# Side-chain swaps in a minibinder against a VRR-NUC domain-containing protein

The target was a VRR-NUC domain-containing protein from Bacteroidales.

Target sequence: MKRDEDHIQETCVRWYRLVHRDKMITSFPAGYVFGGDATKRAILGKRMKDMGYMKGVPDLFIPHANRFYHGMFIEMKTPKGRLSPEQKESIRRLESENYKCTVCRSLDEFMKAVNEYMDAI

Starting binder: SKLEAVKRLARELLANAEGFQAIVQLALDDMRRDPRGGTEQDIENTEDFLRRNRAAMALLRRALAR

The two are predicted to dock like this:
């Protein structure tokens, strides 16, 4: 399941780089499950949080404004994957700041969403 | 300029990603060294994070090279 999302994301980024060669895309490796016993997980979690790690941040970010939005965030999911509470909250907050947020479950969905976004530049 | 703004963002994101890499690498080293440090699944999850974070850093470095 996690590997399937990684594969879809890698394919989408590859397509983006080939088609939108002059535009930036970046990723956030969210969803890291901290390992170790409870004490080690708490220490690691605090260090990551202090460095700015945010649970629920969308997977991909296109930092290019169009006529309507300041930038585009994309959450990658398998066809049956669900948004966590943290992901839903992050999306709500980003949308309230006038970012486009979308969930993509395939390369086809990603291409359609990104091309529509870029057409409005 | 918009290009300079994007590059400034990329530099800041890269600095953060480098911080994450260092922190999580230390956690991986500790897991491998300490019998109570984690399961094989914990080590795999941590290695996966480091791999994905390196990929993120590569995207940011590409943006800065433009």
């Amino acid at each position: 399941m996690k590997r399937d999302e990684d594969h879809i994301q890698e394919t989408c980024v590859r397509w983006y780089r080939l088609v939108h060669r002059d535009k930036m895309i970046t990723s956030f490796p969210a969803g890291y499950v901290f390992g170790g016993d409870a004490t080690k997980r708490a220490i690691l979690g605090k260090r990551m949080k202090d460095m700015g790690y945010m649970k629920g941040v969308p997977d991909l970010f296109i930092p290019h404004a169009n006529r309507f939005y300041h930038g585009m965030f994309i959450e990658m999911k398998t066809p049956k994957g669900r948004l966590s509470p943290e992901q839903k909250e992050s999306i709500r907050r980003l949308e309230s700041e006038n970012y486009k947020c979308t969930v993509c479950r395939s390369l086809d969905e990603f291409m359609k969403a990104v091309n529509e976004y870029m057409d409005a530049i | 300029s918009k290009l300079e703004a994007v590059k400034r963002l990329a530099r800041e994101l890269l600095a953060n990603a480098e911080g994450f890499q260092a922190i999580v690498q230390l956690a991986l080293d500790d897991m491998r060294r300490d019998p109570r440090g984690g399961t094989e699944q914990d080590i795999e999850n941590t290695e996966d994070f480091l791999r994905r974070n390196r990929a993120a850093m590569a995207l940011l470095r590409r943006a800065l090279a433009r």

The effect of every swap was inferred from modelled complexes, so structures and outcomes alike were computed rather than measured.

## Helix 2 at target Pro29

The first variant changed binder Asn53 to Tyr in helix 2, where the asparagine had rested against target Pro29. The predicted outcome was a large loss of affinity. The variant could not be placed reliably on the target, so its contacts were unknown. Possibly the aromatic ring was too bulky for this site. The starting design remained the incumbent, the best design so far and the basis for the next variant.

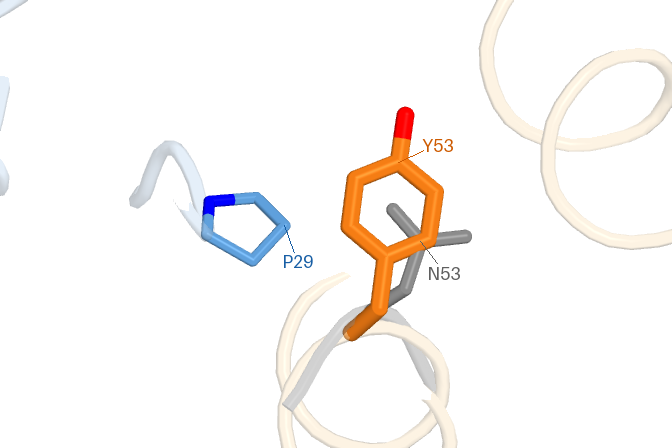
Asn53 to Tyr overlaid on the earlier pose, with the old side chain gray, the new one orange and target Pro29 blue. Throughout, dashed lines are the polar contacts of just the one model drawn; the text counts only contacts that most of the models share.

## Helix 1 around target Met48

Next came binder Phe20 to Ala, in helix 1. The ring had touched target Met48, Met51, Gly52 and Tyr53. The swap pushed predicted binding sharply upward, and this variant became the incumbent.

Ala20 still reached target Met48 and Tyr53, but the binder shifted. Its Lys2 now met target Ala65 and hydrogen-bonded to the backbone of target Asn66 and Arg67, while binder Val6, Leu9 and Val24 lost earlier contacts. The ring had probably kept the helix from settling into a better position, despite its hydrophobic neighbours.

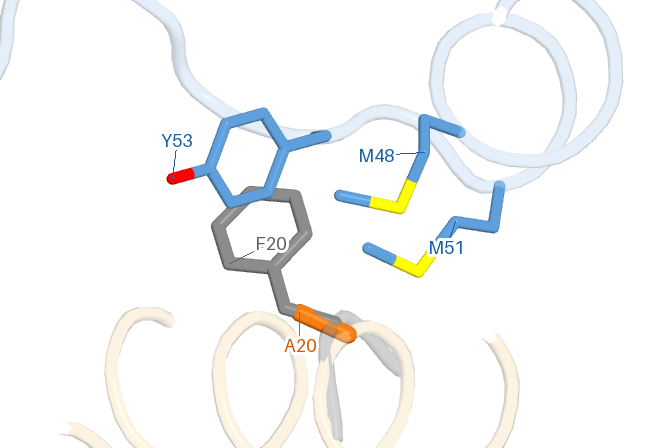
Phe20 to Ala by target Met48, Met51 and Tyr53, with the old binder overlaid on the new pose.

One turn along, binder Ile23 to Val shortened a side chain lying against target Arg47, Met48 and Met51. The variant showed essentially unchanged binding in the prediction and was dropped. Valine retained only target Met48, suggesting that isoleucine's longer reach added little.

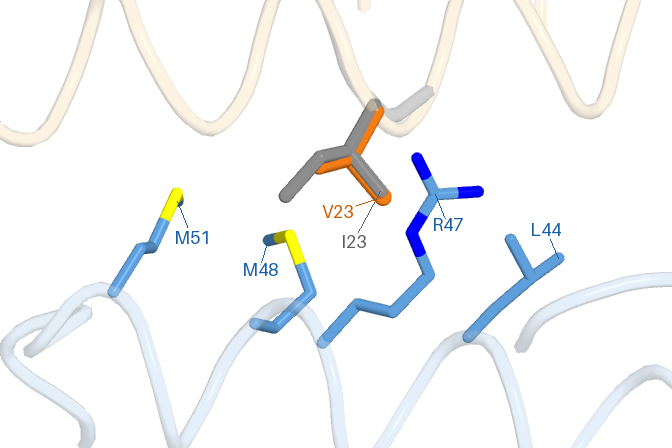
Ile23 to Val by target Leu44, Arg47, Met48 and Met51.

## Both helices around target Phe61 and Pro63

The next variant paired binder Val6 to Met with Leu59 to Asp. Val6, in helix 1, had touched target Pro63 and His70, and Leu59, in helix 2, target Thr26. Relative to the incumbent, predicted affinity was raised, and both swaps were carried forward.

Met6 lay against target Phe61 and Pro63, while Asp59 stayed on target Thr26. Binder Leu9 and Leu13 gained target Leu94 and Val57 respectively, and binder Thr46 hydrogen-bonded to target Tyr32. Closer packing may have helped, but this variant alone could not apportion the credit.

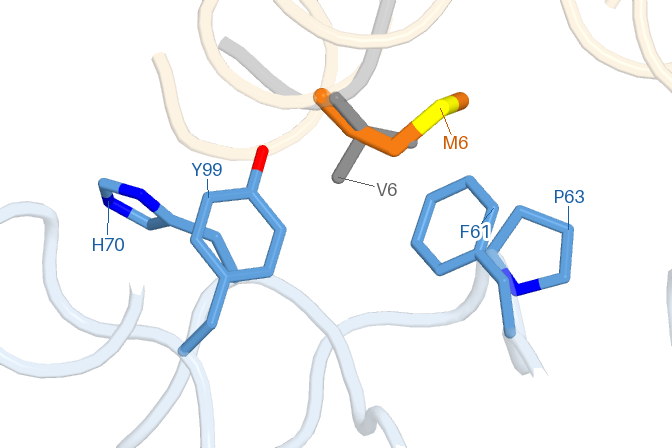
Val6 to Met by target Phe61, Pro63, His70 and Tyr99.

Binder Met6 to Val then took the methionine off target Phe61 and Pro63, leaving Asp59 in place. This variant was expected to bind about as well as the incumbent, which kept Met6. Valine returned to target Pro63 and His70, and binder Leu9 lost target Leu94. By inference, Asp59 supplied most of the preceding gain, although its contacts did not explain why.

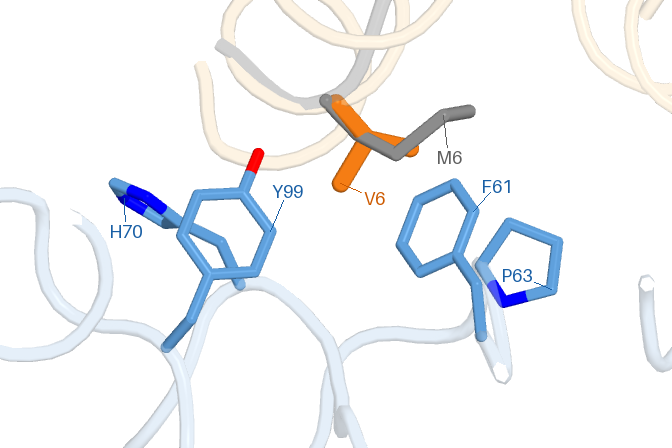
Met6 to Val by target Phe61, Pro63, His70 and Tyr99.

Binder Ala5 to Ser and Leu9 to Ile came together in helix 1. Ala5 had touched target His70 and hydrogen-bonded through its backbone to target Tyr99; Leu9 had nestled against target Phe73, Leu94 and Tyr99. The predicted outcome was no real change in affinity, and neither swap was kept. Serine added hydrogen bonds to target His70 and Tyr99, whereas isoleucine lost target Leu94. The effects may have cancelled, or both been small.

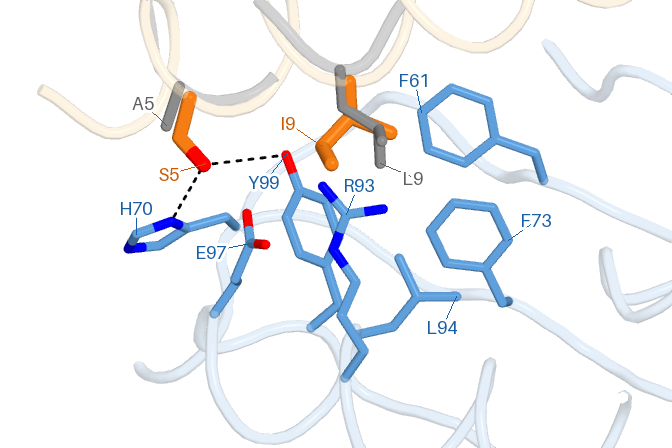
Ala5 to Ser and Leu9 to Ile by target His70, Phe73, Leu94 and Tyr99.

Another pair combined binder Met6 to Val with Ala63 to Ile. Met6 had contacted target Phe61 and Pro63, and Ala63, late in helix 2, target Met24 and Pro63. Basically, predicted binding went nowhere, and the incumbent stayed. Val6 exchanged target Phe61 for His70, and Ile63 picked up that phenylalanine. Binder Leu13 lost target Met54, Val57 and Phe61, so packing seemed merely redistributed.

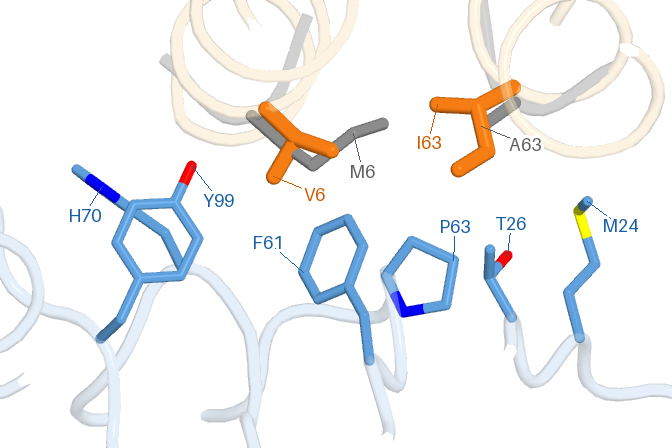
Met6 to Val and Ala63 to Ile by target Met24, Phe61, Pro63 and His70.

Binder Ala63 to Ile was also tried alone, beside target Met24 and Pro63. The variant showed much the same modelled binding and was set aside. Isoleucine again reached target Phe61, while binder Leu13 lost target Met54 and Val57. This hydrophobic patch apparently accepted extra bulk without rewarding it.

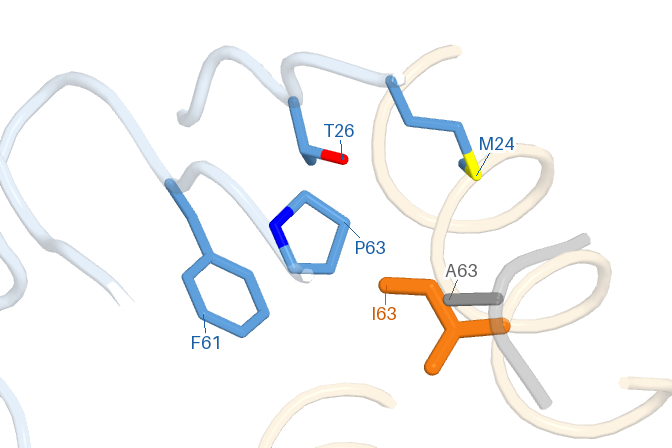
Ala63 to Ile by target Met24, Thr26, Phe61 and Pro63.

## The two ends of the interface

Binder Val24 to Tyr altered a helix 1 residue touching target Tyr32 and Met48. Relative to the incumbent, computed affinity was neither raised nor lowered, so valine stayed. Tyrosine kept both partners, added target Phe34 and hydrogen-bonded to the backbone of target Tyr32. Contacts lost by binder Asn16, Ala20 and Thr46 may have offset these additions.

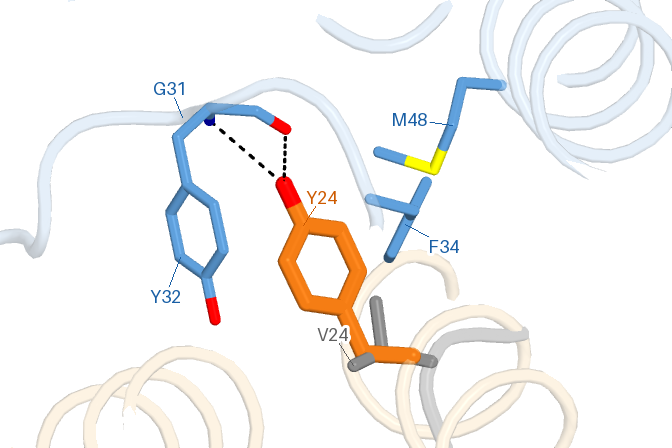
Val24 to Tyr by target Tyr32, Phe34 and Met48.

Early in helix 1, binder Lys2 to Ser accompanied Met6 to Val. Lysine had touched target Ala65 and His70 and bonded to the target backbone at Asn66 and Arg67; methionine had met target Phe61 and Pro63. The variant was expected to bind much as the incumbent did and was not retained. Ser2 hydrogen-bonded to target His70, perhaps compensating for the lost bonds, and Val6 again met target Pro63 and His70.

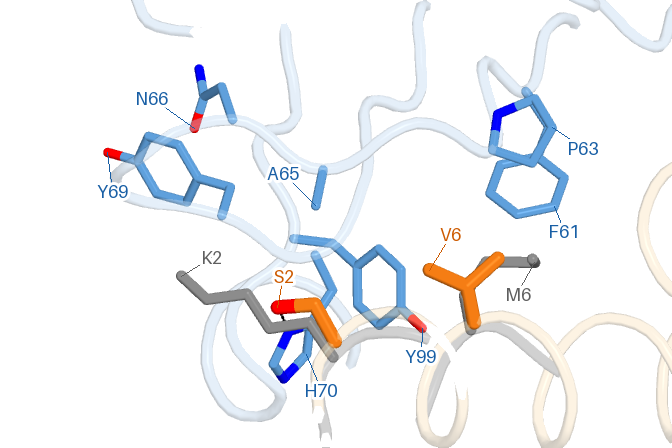
Lys2 to Ser and Met6 to Val by target Phe61, Pro63, Ala65, Asn66 and His70.

At the other end of that helix, binder Met31 to Ser replaced a side chain leaning on target Gly35. The prediction was no appreciable change in affinity, and methionine stayed. Serine found no lasting partner, and binder Gly37 lost its backbone hydrogen bond with target Gly36. These loop contacts probably contributed little.

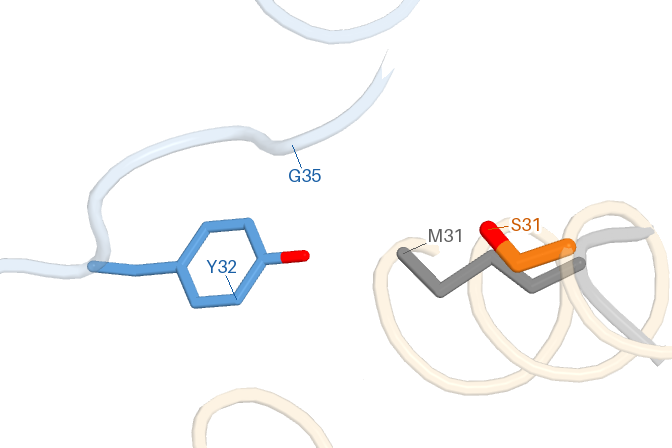
Met31 to Ser by target Tyr32 and Gly35.

Binder Leu26 to Glu was then paired with Ala63 to Ile. Leu26, in helix 1, had only grazed target Arg47, while Ala63 had sat on target Met24 and Pro63. The pair pushed predicted binding neither way and was dropped. Glu26 formed a salt bridge with target Arg47, and Ile63 added target Phe61. Since Ile63 alone had been neutral, the bridge seemed worth little, as is common where water competes for charges.

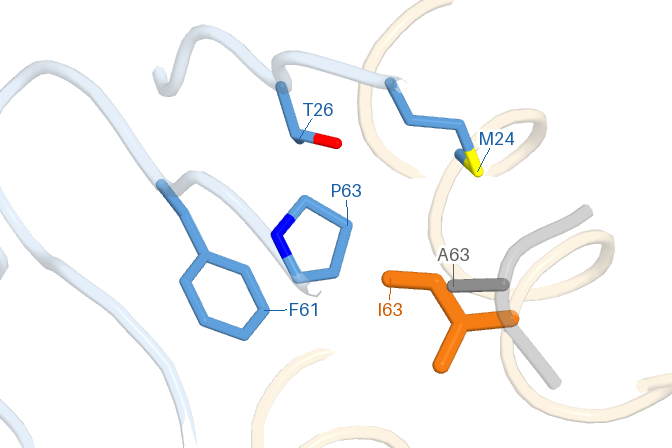
Ala63 to Ile by target Met24, Thr26, Phe61 and Pro63.

Binder Ala5 to Glu came with Arg66 to Pro. Ala5 had engaged target His70 and Tyr99; the terminal Arg66 had touched target Met24 and bonded to the backbone of target Pro63. The variant showed similar predicted binding, leaving the incumbent in place. Glu5 preserved alanine's contacts, while Pro66 made no stable ones. Binder Arg62 settled against target Met24, possibly covering the loss.

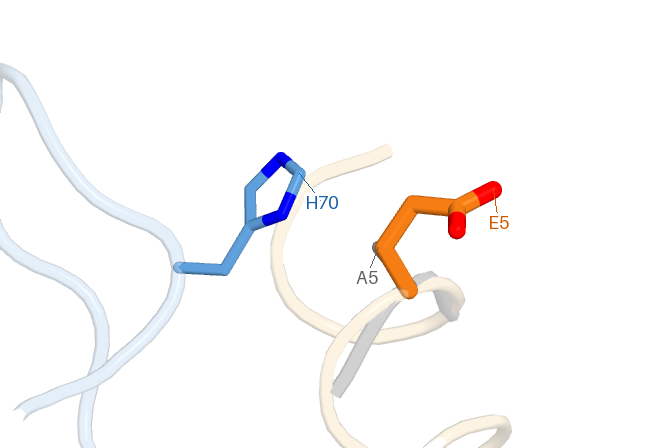
Ala5 to Glu by target His70.

Binder Lys2 to Trp and Thr46 to Trp followed. Lys2 had held the target loop between Ala65 and His70, and Thr46, in helix 2, had hydrogen-bonded to target Tyr32. Against the incumbent, modelled affinity neither rose nor fell, and neither swap was kept. Trp2 spread over target Arg67 through His70; Trp46 reached target Phe34, Leu44 and the Gly35 backbone. New packing may have balanced lost polar contacts, including binder Asp30's salt bridge to target Lys40.

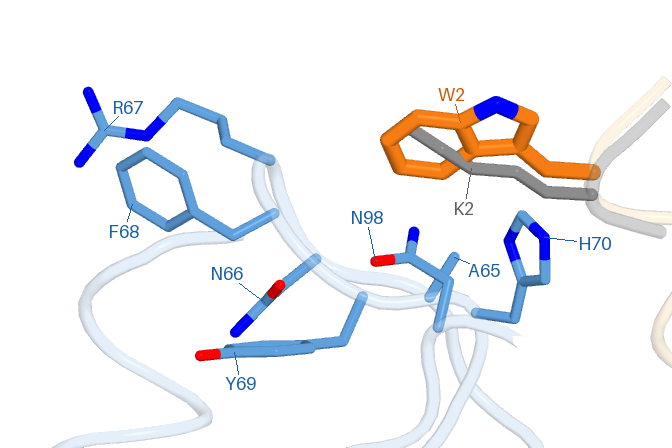
Lys2 to Trp by target Ala65 through His70.

## Along the flanks of the helices

Binder Leu26 to Glu returned alongside Arg62 to Gln in helix 2. The old residues had merely brushed target Arg47 and Met24, respectively. This variant was expected to bind about as avidly as the incumbent and was set aside. Glu26 again bridged to target Arg47 and Gln62 rested on target Met24, but losses at binder Leu13 and Asn16 may have absorbed any benefit.

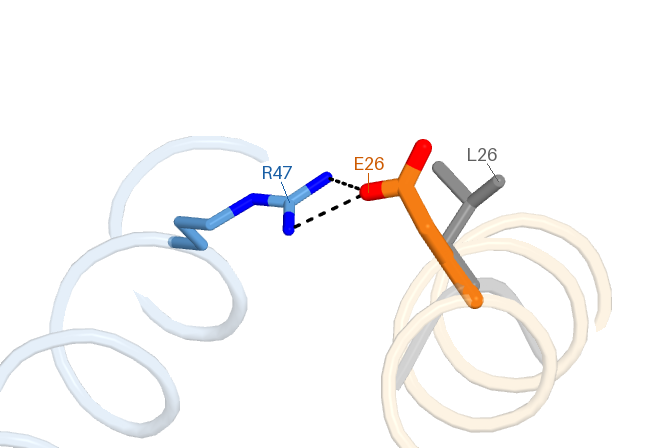
Leu26 to Glu by target Arg47.

Binder Gly19 to Met and Arg52 to Ile changed both helices. Gly19 had scarcely reached target Met51, and Arg52 had lain on target Pro29. The computed outcome was essentially no change in affinity, so the incumbent stood. Met19 covered target Met51, Gly52 and Tyr53, perhaps at the expense of contacts lost by binder Leu13, Asn16 and Ala20. Ile52 kept target Pro29, a contact that apparently needed no charge.

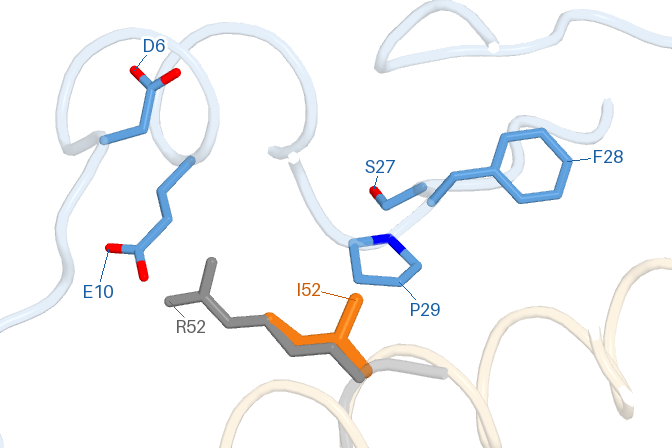
Arg52 to Ile by target Asp6, Glu10, Phe28 and Pro29.

Binder Leu9 to Lys put a charge where helix 1 met target Phe73, Leu94 and Tyr99. Basically, predicted binding did not move, and leucine stayed. Lysine kept those partners, presumably through its hydrocarbon stem, and formed a salt bridge with target Glu97. Binder Glu12 lost its bridge to target Arg93, suggesting an even trade.

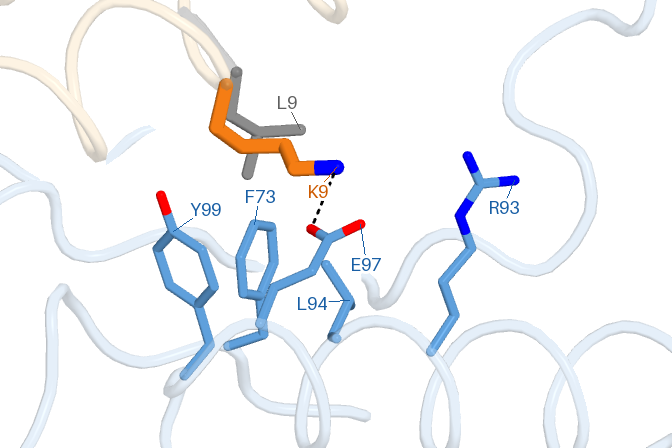
Leu9 to Lys by target Phe73, Arg93, Leu94, Glu97 and Tyr99.

## The whole interface

The best design carried Phe20 to Ala, Val6 to Met and Leu59 to Asp, and was predicted to bind far better than the start.

Final binder: SKLEAMKRLARELLANAEGAQAIVQLALDDMRRDPRGGTEQDIENTEDFLRRNRAAMADLRRALAR

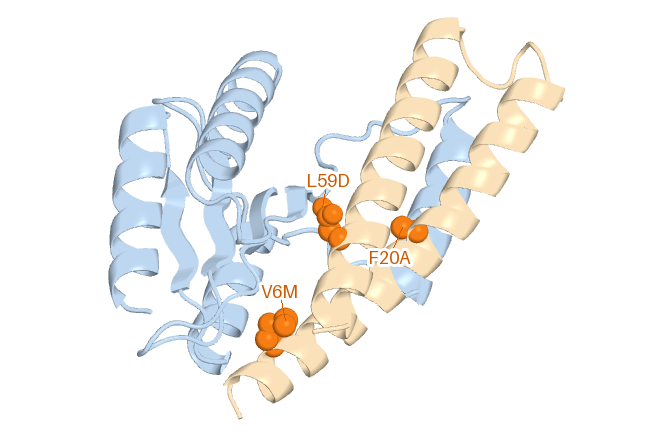
The final complex, with the target pale blue, the binder pale orange and the changed side chains as orange spheres.

In this confidently modelled interface, binder Met6, Leu9, Leu13 and Leu60 covered the hydrophobic surface around target Phe61 and Phe73. Binder Ala20, Ile23 and Val24 met target Met48, and binder Phe49 and Asn53 met target Pro29. Binder Glu12 formed a salt bridge with target Arg93, and binder Asp30 and Asp34 with target Lys40. Several of these positions were never varied, so their importance was inferred from contacts alone.

The predictions favored a small side chain at binder position 20, asparagine over tyrosine at 53 and, less directly, aspartate over leucine at 59. Binder positions 6, 9, 23, 24 and 63 accepted alternatives that preserved nonpolar packing. Added bulk or salt bridges brought no clear predicted gain, and the choices to avoid were phenylalanine at 20 and tyrosine at 53.